# Shaping a nanobody against a Tsi6 family immunity protein

Our starting design is a 124-residue nanobody, modelled with its CDR3 along a surface loop of the target and its CDR1 and CDR2 against neighbouring helices. The target is a Tsi6 family immunity protein from an unclassified Microbulbifer, possibly a single domain of it.

Target: MNYSDVEDCADRALEAVVGLESKHGKSPVLESIKNQMIFVRDNARVGKNPVDELPDGKSFTFGILSSREFASPEELLVKEKLNRVARLLF

Starting binder: QVQLQQSGGGLVQAGGSLRLSCAASGRDVSYLWFGWFRQAPGKEREFVGGIIGGGDSTTYADSVRGRFTISRDDAKATVYLQMNSLKPEDTAVYYCATDDDGLIATKPENFDIWGQGTQVTVSS

Co-folded model of the target and the binder:
């Protein structure tokens, strides 16, 4: 895992999610994805594998949530940023 | 704070069906992960299955896959456990649970918010 790439990719995805939030308002979906990107970024920043740092029994949902909830052209661009994060993690 | 109120359950013969309900209140829960657990006498709570909000993405324990179905009604903020082809070994207290971090979770210690429990008894 390239932790610098994971950190940068998660930070860019986080920025994009914040952008959606600013334009369309807060929602439980956007809050969840934002918190997951902060977790990924912050662990990668200190050289820790974000998947391994989740509590045992827990799994990320940002891929599922974005695939199901993001439909507009703007949202689909953010979904692609999230897909890049997933490709680096898994 | 989210509160979970369970209903359904009871006594049924082997091969029968029951539907459990878990109604959420307190705030918008549309996109949270909800888990179903069960606890037989003298055993620890074990994962049965779960559902994430906004659709029908579900996960099931191997012991119930194909027999149990989890669904939701977003208008009622309610999650359902449909149990078909019930067996005596399905006898347990069933619990629904959630946690407000929005992550998939499969272990009891992953959850802070629990329903009160519903007894299911399957007679042979």

Numbering is sequential along each chain, with no antibody scheme. Every structure and binding outcome here is a computer prediction, not a measurement.

The binder's I104 and T106 pair backbones with the target's S59 and G57. Its D99 and D101 form salt bridges to target K58, and its K107 to target D56. On the helices, binder Y31 rests on P28, V29 and E69. Each trial mutates the running best, initially this design.

## 1. D28N and G53A

Binder D28, in CDR1, lies against target P28, while G53, in CDR2, has no stable partner. Mutating them is predicted to be harmless, but brings no gain, so neither is kept. N28 loses its contact and A53's backbone hydrogen-bonds to target R68, possibly an even trade.

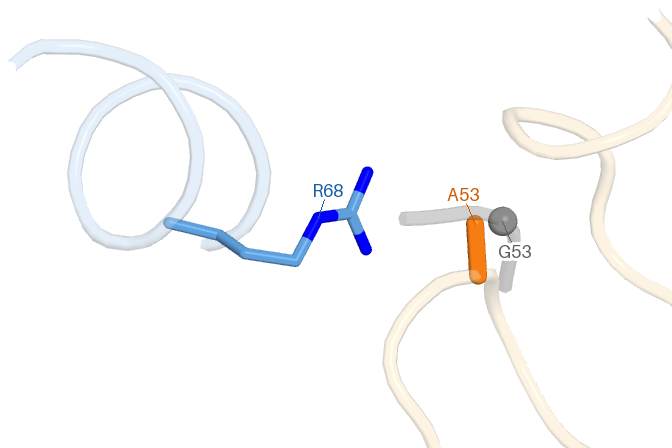
G53A beside target R68, with the old side chain gray, the new one orange and target residues blue. Only one of the repeated predictions is pictured each time, with dashes for its possible hydrogen bonds; the text counts only contacts that most of the models share.

## 2. D56G and L103R

The binder's own D56, in CDR2, has no lasting contact, whereas L103, in CDR3, leans on target Q36 and K58. This pair is predicted to be very harmful, leaving no reliable pose. Arginine beside K58 may bring like charges together.

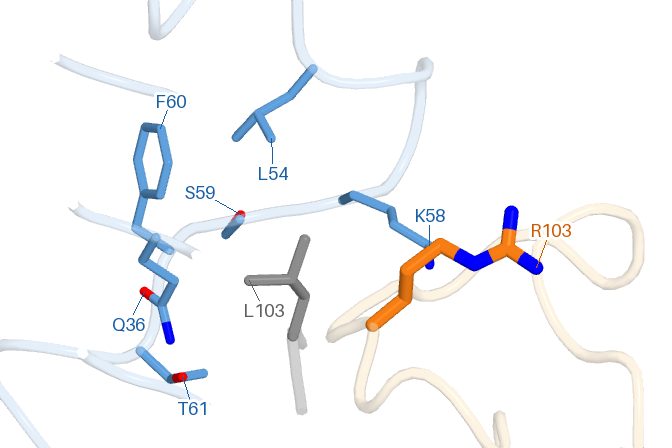
L103R overlaid on the earlier pose, near target Q36 and K58.

## 3. I52L and T106H

In CDR2, binder I52 touches target T61 and L65; in CDR3, T106 pairs with target G57. The mutations are predicted to be helpful, and both enter the running best.

L52 now meets target I64, and binder Y31 and G53 gain contacts with L65 and R68 respectively. H106 still hydrogen-bonds to G57 but loses the backbone pairing, and binder G102 loses its bond to T61. Leucine's different branching may suit the helix, though neither mutation is tested alone.

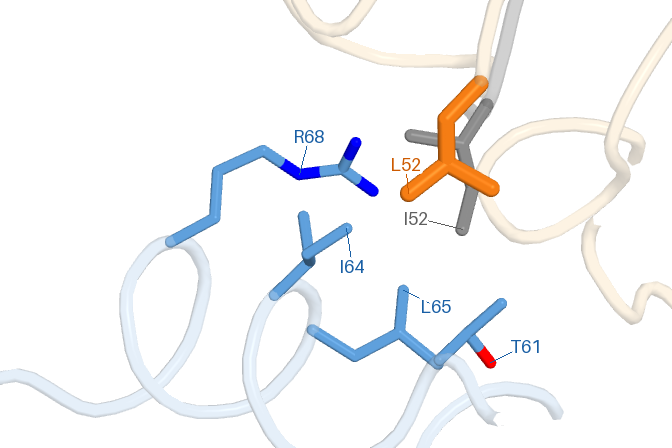
I52L among target T61, I64, L65 and R68.

## 4. G102I, H106T and F111Y

Within the binder's CDR3, G102 grazes target T61, H106 sits against G57, and F111 has no steady partner. The combination is predicted to be helpful and becomes the running best.

I102 reaches target P28, S32 and L65, and its backbone bonds to T61. T106 restores the pairing with G57, while Y111 stays off the interface. These gains plausibly outweigh some lost packing by binder D28 and Y31.

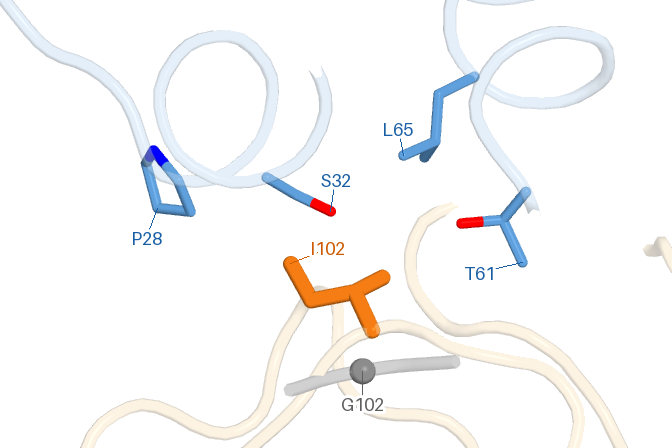
G102I among target P28, S32, T61 and L65.

## 5. L52E and G53E

Binder L52 touches target I64, and G53's backbone bonds to R68. Paired glutamates are predicted to be severely harmful, and no convincing pose emerges. Although R68 is positive, placing charges against the greasy I64 and L65 probably costs too much.

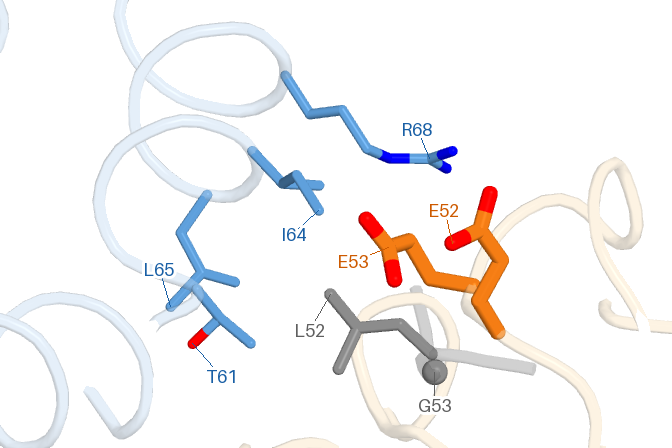
L52E and G53E near target T61, I64, L65 and R68.

## 6. I102R and A105G

Binder I102 contacts target P28, S32, L65 and T61, and A105 rests on K58. These mutations are predicted to be helpful, and we carry both forward.

R102 retains only S32 and the backbone bond to T61, and G105 merely brushes the loop. Elsewhere, binder Y31 gains a hydrogen bond to target E69, and L52 packs against R68 and bonds to it through its backbone. The benefit may therefore come from the whole binder settling differently.

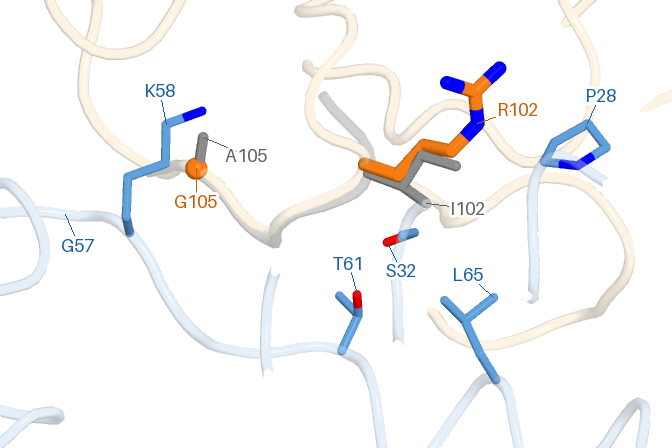
I102R and A105G with target S32, G57, K58 and T61.

## 7. D56S, I104L and T106I

Binder D56 skims target R68. I104 and T106 pair with the target's loop, I104 also packing on S59 and T61. The prediction is that this set is very harmful, with no dependable pose. Losing isoleucine's shape or threonine's hydroxyl might unsettle the pairing.

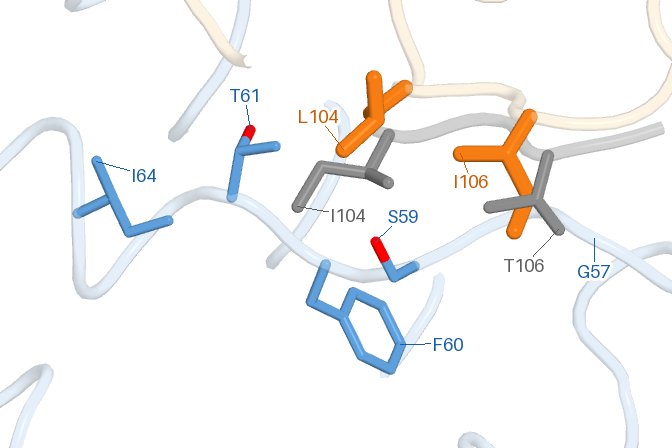
I104L and T106I along target G57, S59 and T61.

## 8. Y31F and T106H

Binder Y31 lies on target P28 and V29 and hydrogen-bonds to E69, while T106 holds G57. Together the mutations are predicted to be strongly harmful.

F31, lacking a hydroxyl, loses the E69 bond and also leaves P28. H106 keeps the backbone pairing. Since histidine appeared in a helpful pair earlier, suspicion leans toward Y31F.

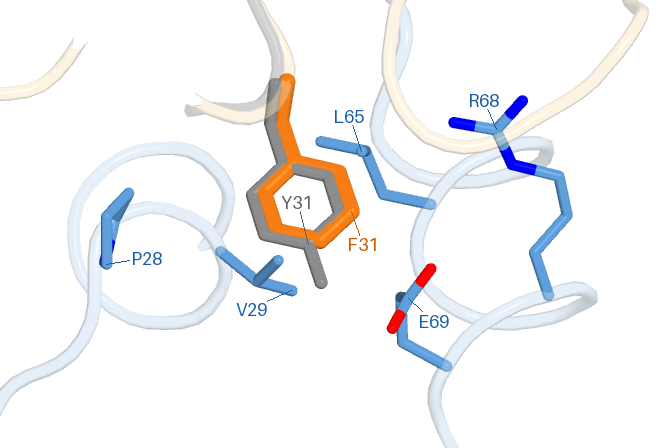
Y31F near target P28, V29 and E69.

## 9. G54H and K107E

Binder G54, in CDR2, only skirts target R68 and E69; K107 forms a salt bridge with target D56. The result is predicted to be very harmful, and the pose becomes uncertain. Charge reversal likely turns attraction into repulsion, though histidine may also crowd the helix.

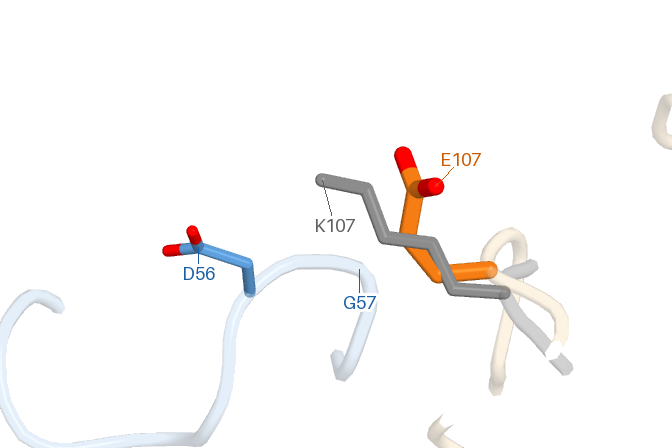
K107E beside target D56 and G57.

## 10. S30N, G55L and S57K

These binder positions are peripheral: S30 brushes target P28, G55 brushes R68, and S57 brushes I64 and R68. Enlarging them is predicted to be highly harmful.

L55 gains packing on R68, K57 on I64, and Y31 on L65. But binder L52 loses T61, I64 and its bond to R68, suggesting that bulk at the rim displaces a more valuable contact.

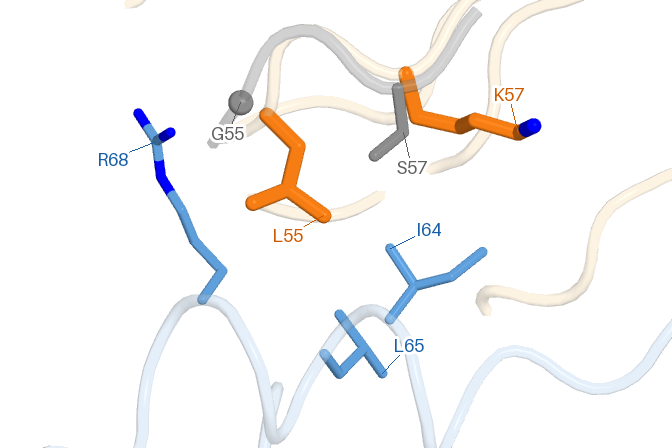
G55L and S57K near target I64, L65 and R68.

## 11. G105L and N110S

In CDR3, binder G105 lightly touches target G57 and K58, while N110 packs against both and hydrogen-bonds to target D56 and K58. The pair is predicted to be very harmful, yielding no trustworthy pose. Leucine may crowd the loop, and serine may fall short of D56.

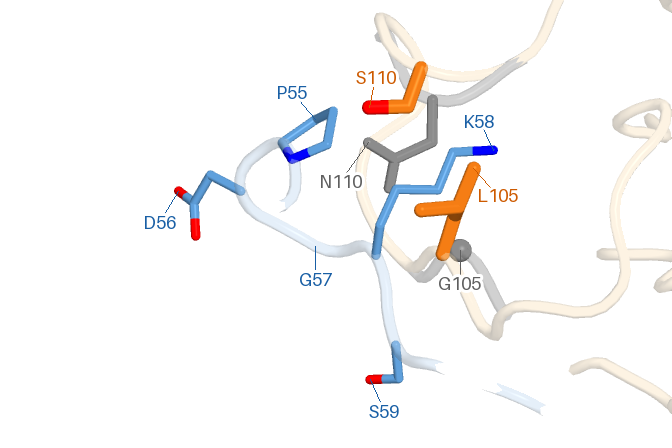
N110S and G105L overlaid on the earlier pose, near target D56, G57 and K58.

## 12. Y31N, L52Y and N110D

Binder Y31 covers target P28, V29 and E69; L52 nestles among T61, I64, L65 and R68; N110 holds the loop. Replacing them is predicted to be severely harmful, with no credible pose. A lost ring, an oversized ring and an acid near target D56 are all possible causes.

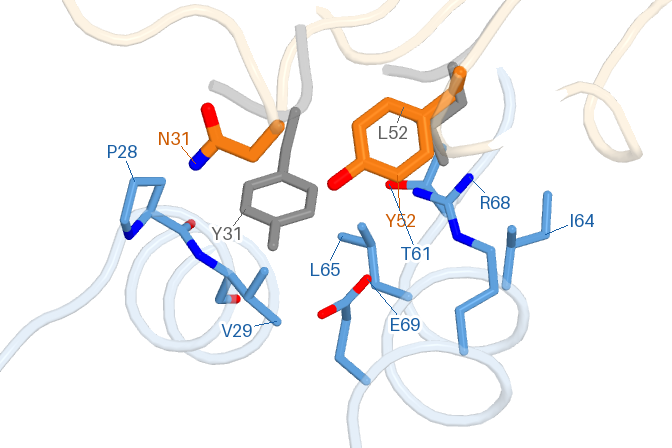
L52Y and Y31N overlaid on the earlier pose, near target P28, V29, I64, L65 and E69.

## 13. Y31D and D99H

Binder Y31 bonds to target E69, and D99 makes a salt bridge to K58. These mutations are predicted to be very harmful.

D31 keeps only P28, H99 hardly reaches K58, and binder L52 slips off I64 and R68. Aspartate is probably too short, and repelled by E69, while histidine cannot supply the charge K58 attracts.

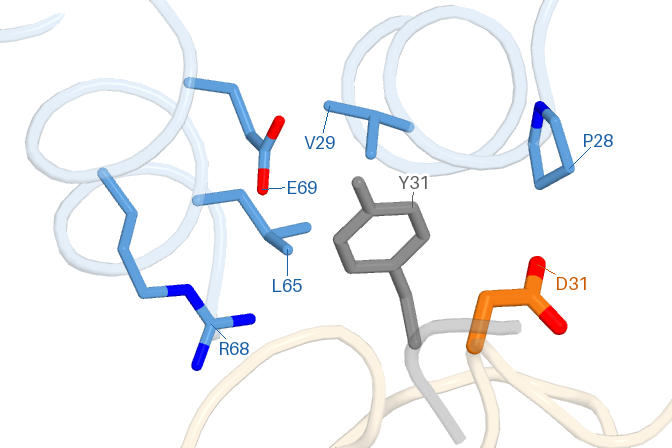
Y31D near target P28, V29 and E69.

## 14. G53R, G105S and N110L

Binder G53 bonds to target R68, G105 skims the loop, and N110 bonds to the target D56 backbone. The trio is predicted to be strongly harmful, and no pose is well supported. R53 may repel R68, and leucine's side chain cannot hydrogen-bond.

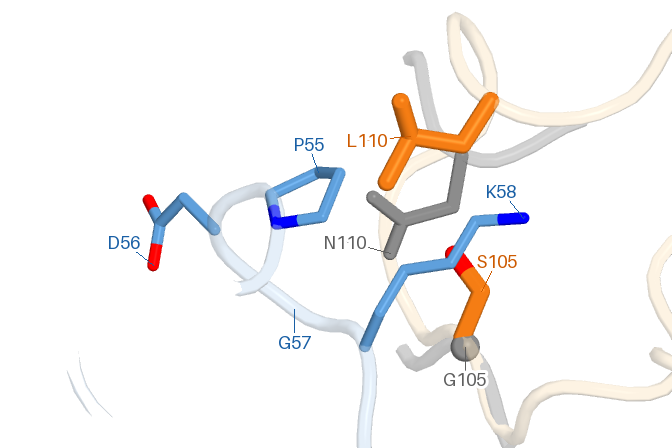
N110L and G105S beside target D56, G57 and K58.

## 15. D28R and L103R

Binder D28 now just grazes target P28, and L103 still leans on Q36 and K58. Arginines here are predicted to be very harmful, leaving the pose unresolved. L103R has met this result with different partners, which strengthens the case against it.

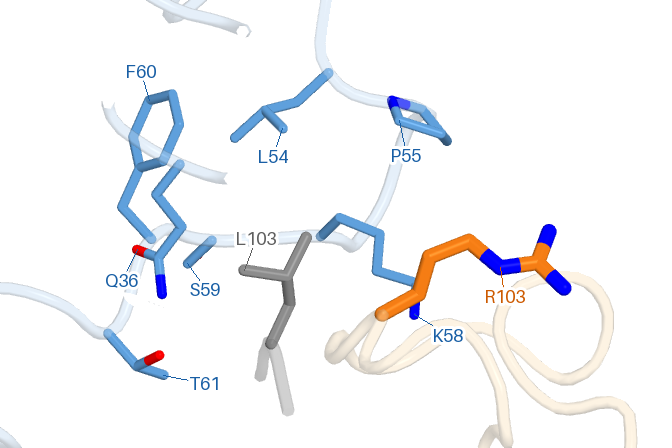
L103R overlaid on the earlier pose, near target Q36, K58 and F60.

## 16. G105D and K107R

Binder G105 sits close to target G57 and K58, and K107 pairs with target D56. The change is predicted to be highly harmful, without a reliable pose. Arginine preserves the charge, so G105D may be responsible, through crowding or repulsion from D56.

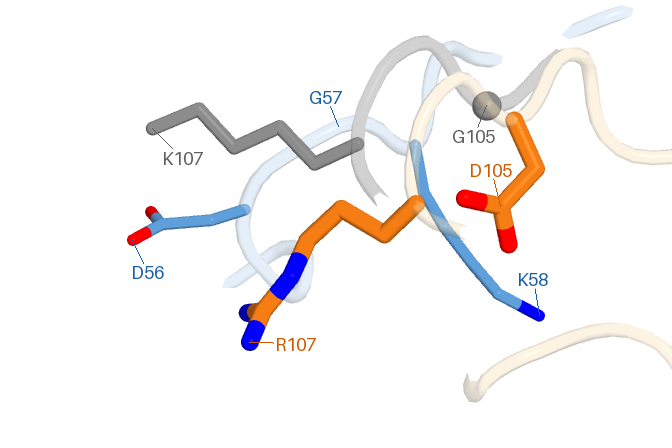
K107R and G105D near target D56, G57 and K58.

## 17. Y31F, G55D and R102G

Binder Y31 bonds to target E69, G55 brushes R68, and R102 contacts S32 and T61. This set is predicted to be plainly harmful.

F31 packs well, even reaching L65, but loses the E69 bond. D55 finds no partner, G102 loses S32 and the T61 bond, and binder L52 stops packing on R68. Extra packing apparently cannot offset these losses.

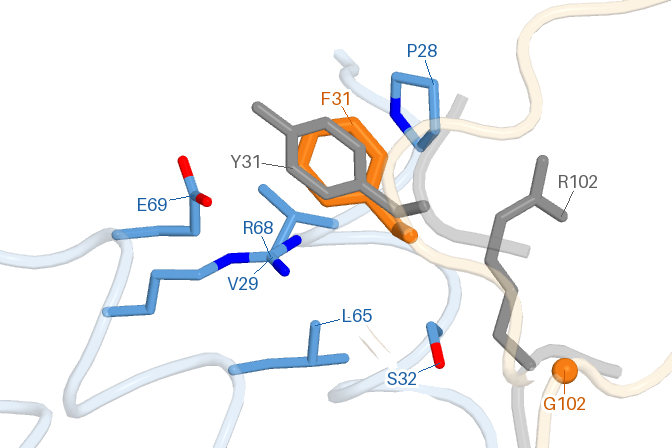
Y31F and R102G near target P28, V29, S32, L65 and E69.

## What this target wants

The overall best comes from trial 6 and carries I52L, G102R, A105G and F111Y. It is predicted to bind far better than the start, with moderate confidence in the interface.

Final binder: QVQLQQSGGGLVQAGGSLRLSCAASGRDVSYLWFGWFRQAPGKEREFVGGILGGGDSTTYADSVRGRFTISRDDAKATVYLQMNSLKPEDTAVYYCATDDDRLIGTKPENYDIWGQGTQVTVSS

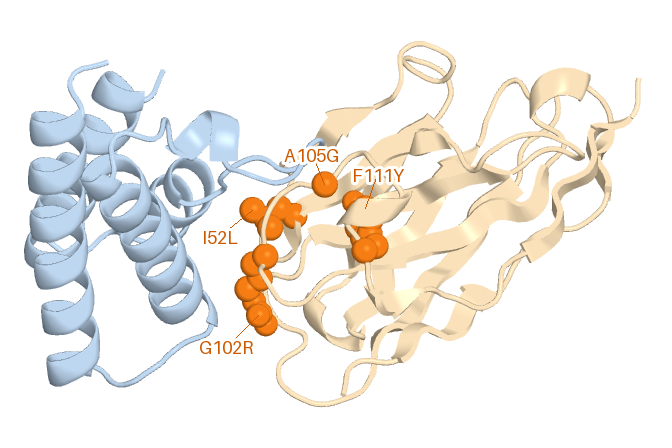
The final complex, with the target pale blue, the binder pale orange and side chains differing from the start as orange spheres.

Because mutations came in groups, individual preferences remain inferences. Along the target's loop, the predictions favor backbone pairing by binder I104 and T106, acids at 99 and 101 for target K58, lysine at 107 for target D56, and asparagine at 110 for the loop's backbone. Binder position 103 suits leucine, and 105 glycine or alanine.

On the helices, they favor binder Y31, whose ring covers target P28 and V29 while its hydroxyl reaches E69, and leucine at 52 against I64 and L65. Binder position 102 accepts isoleucine or arginine, both reaching target S32 and bonding through the backbone to T61.

They disfavor arginine at binder 103, acids at 31, 52 or 107, and bulk at 53 to 55 or 105. New contacts at the rim appear worthwhile only if the central ones survive.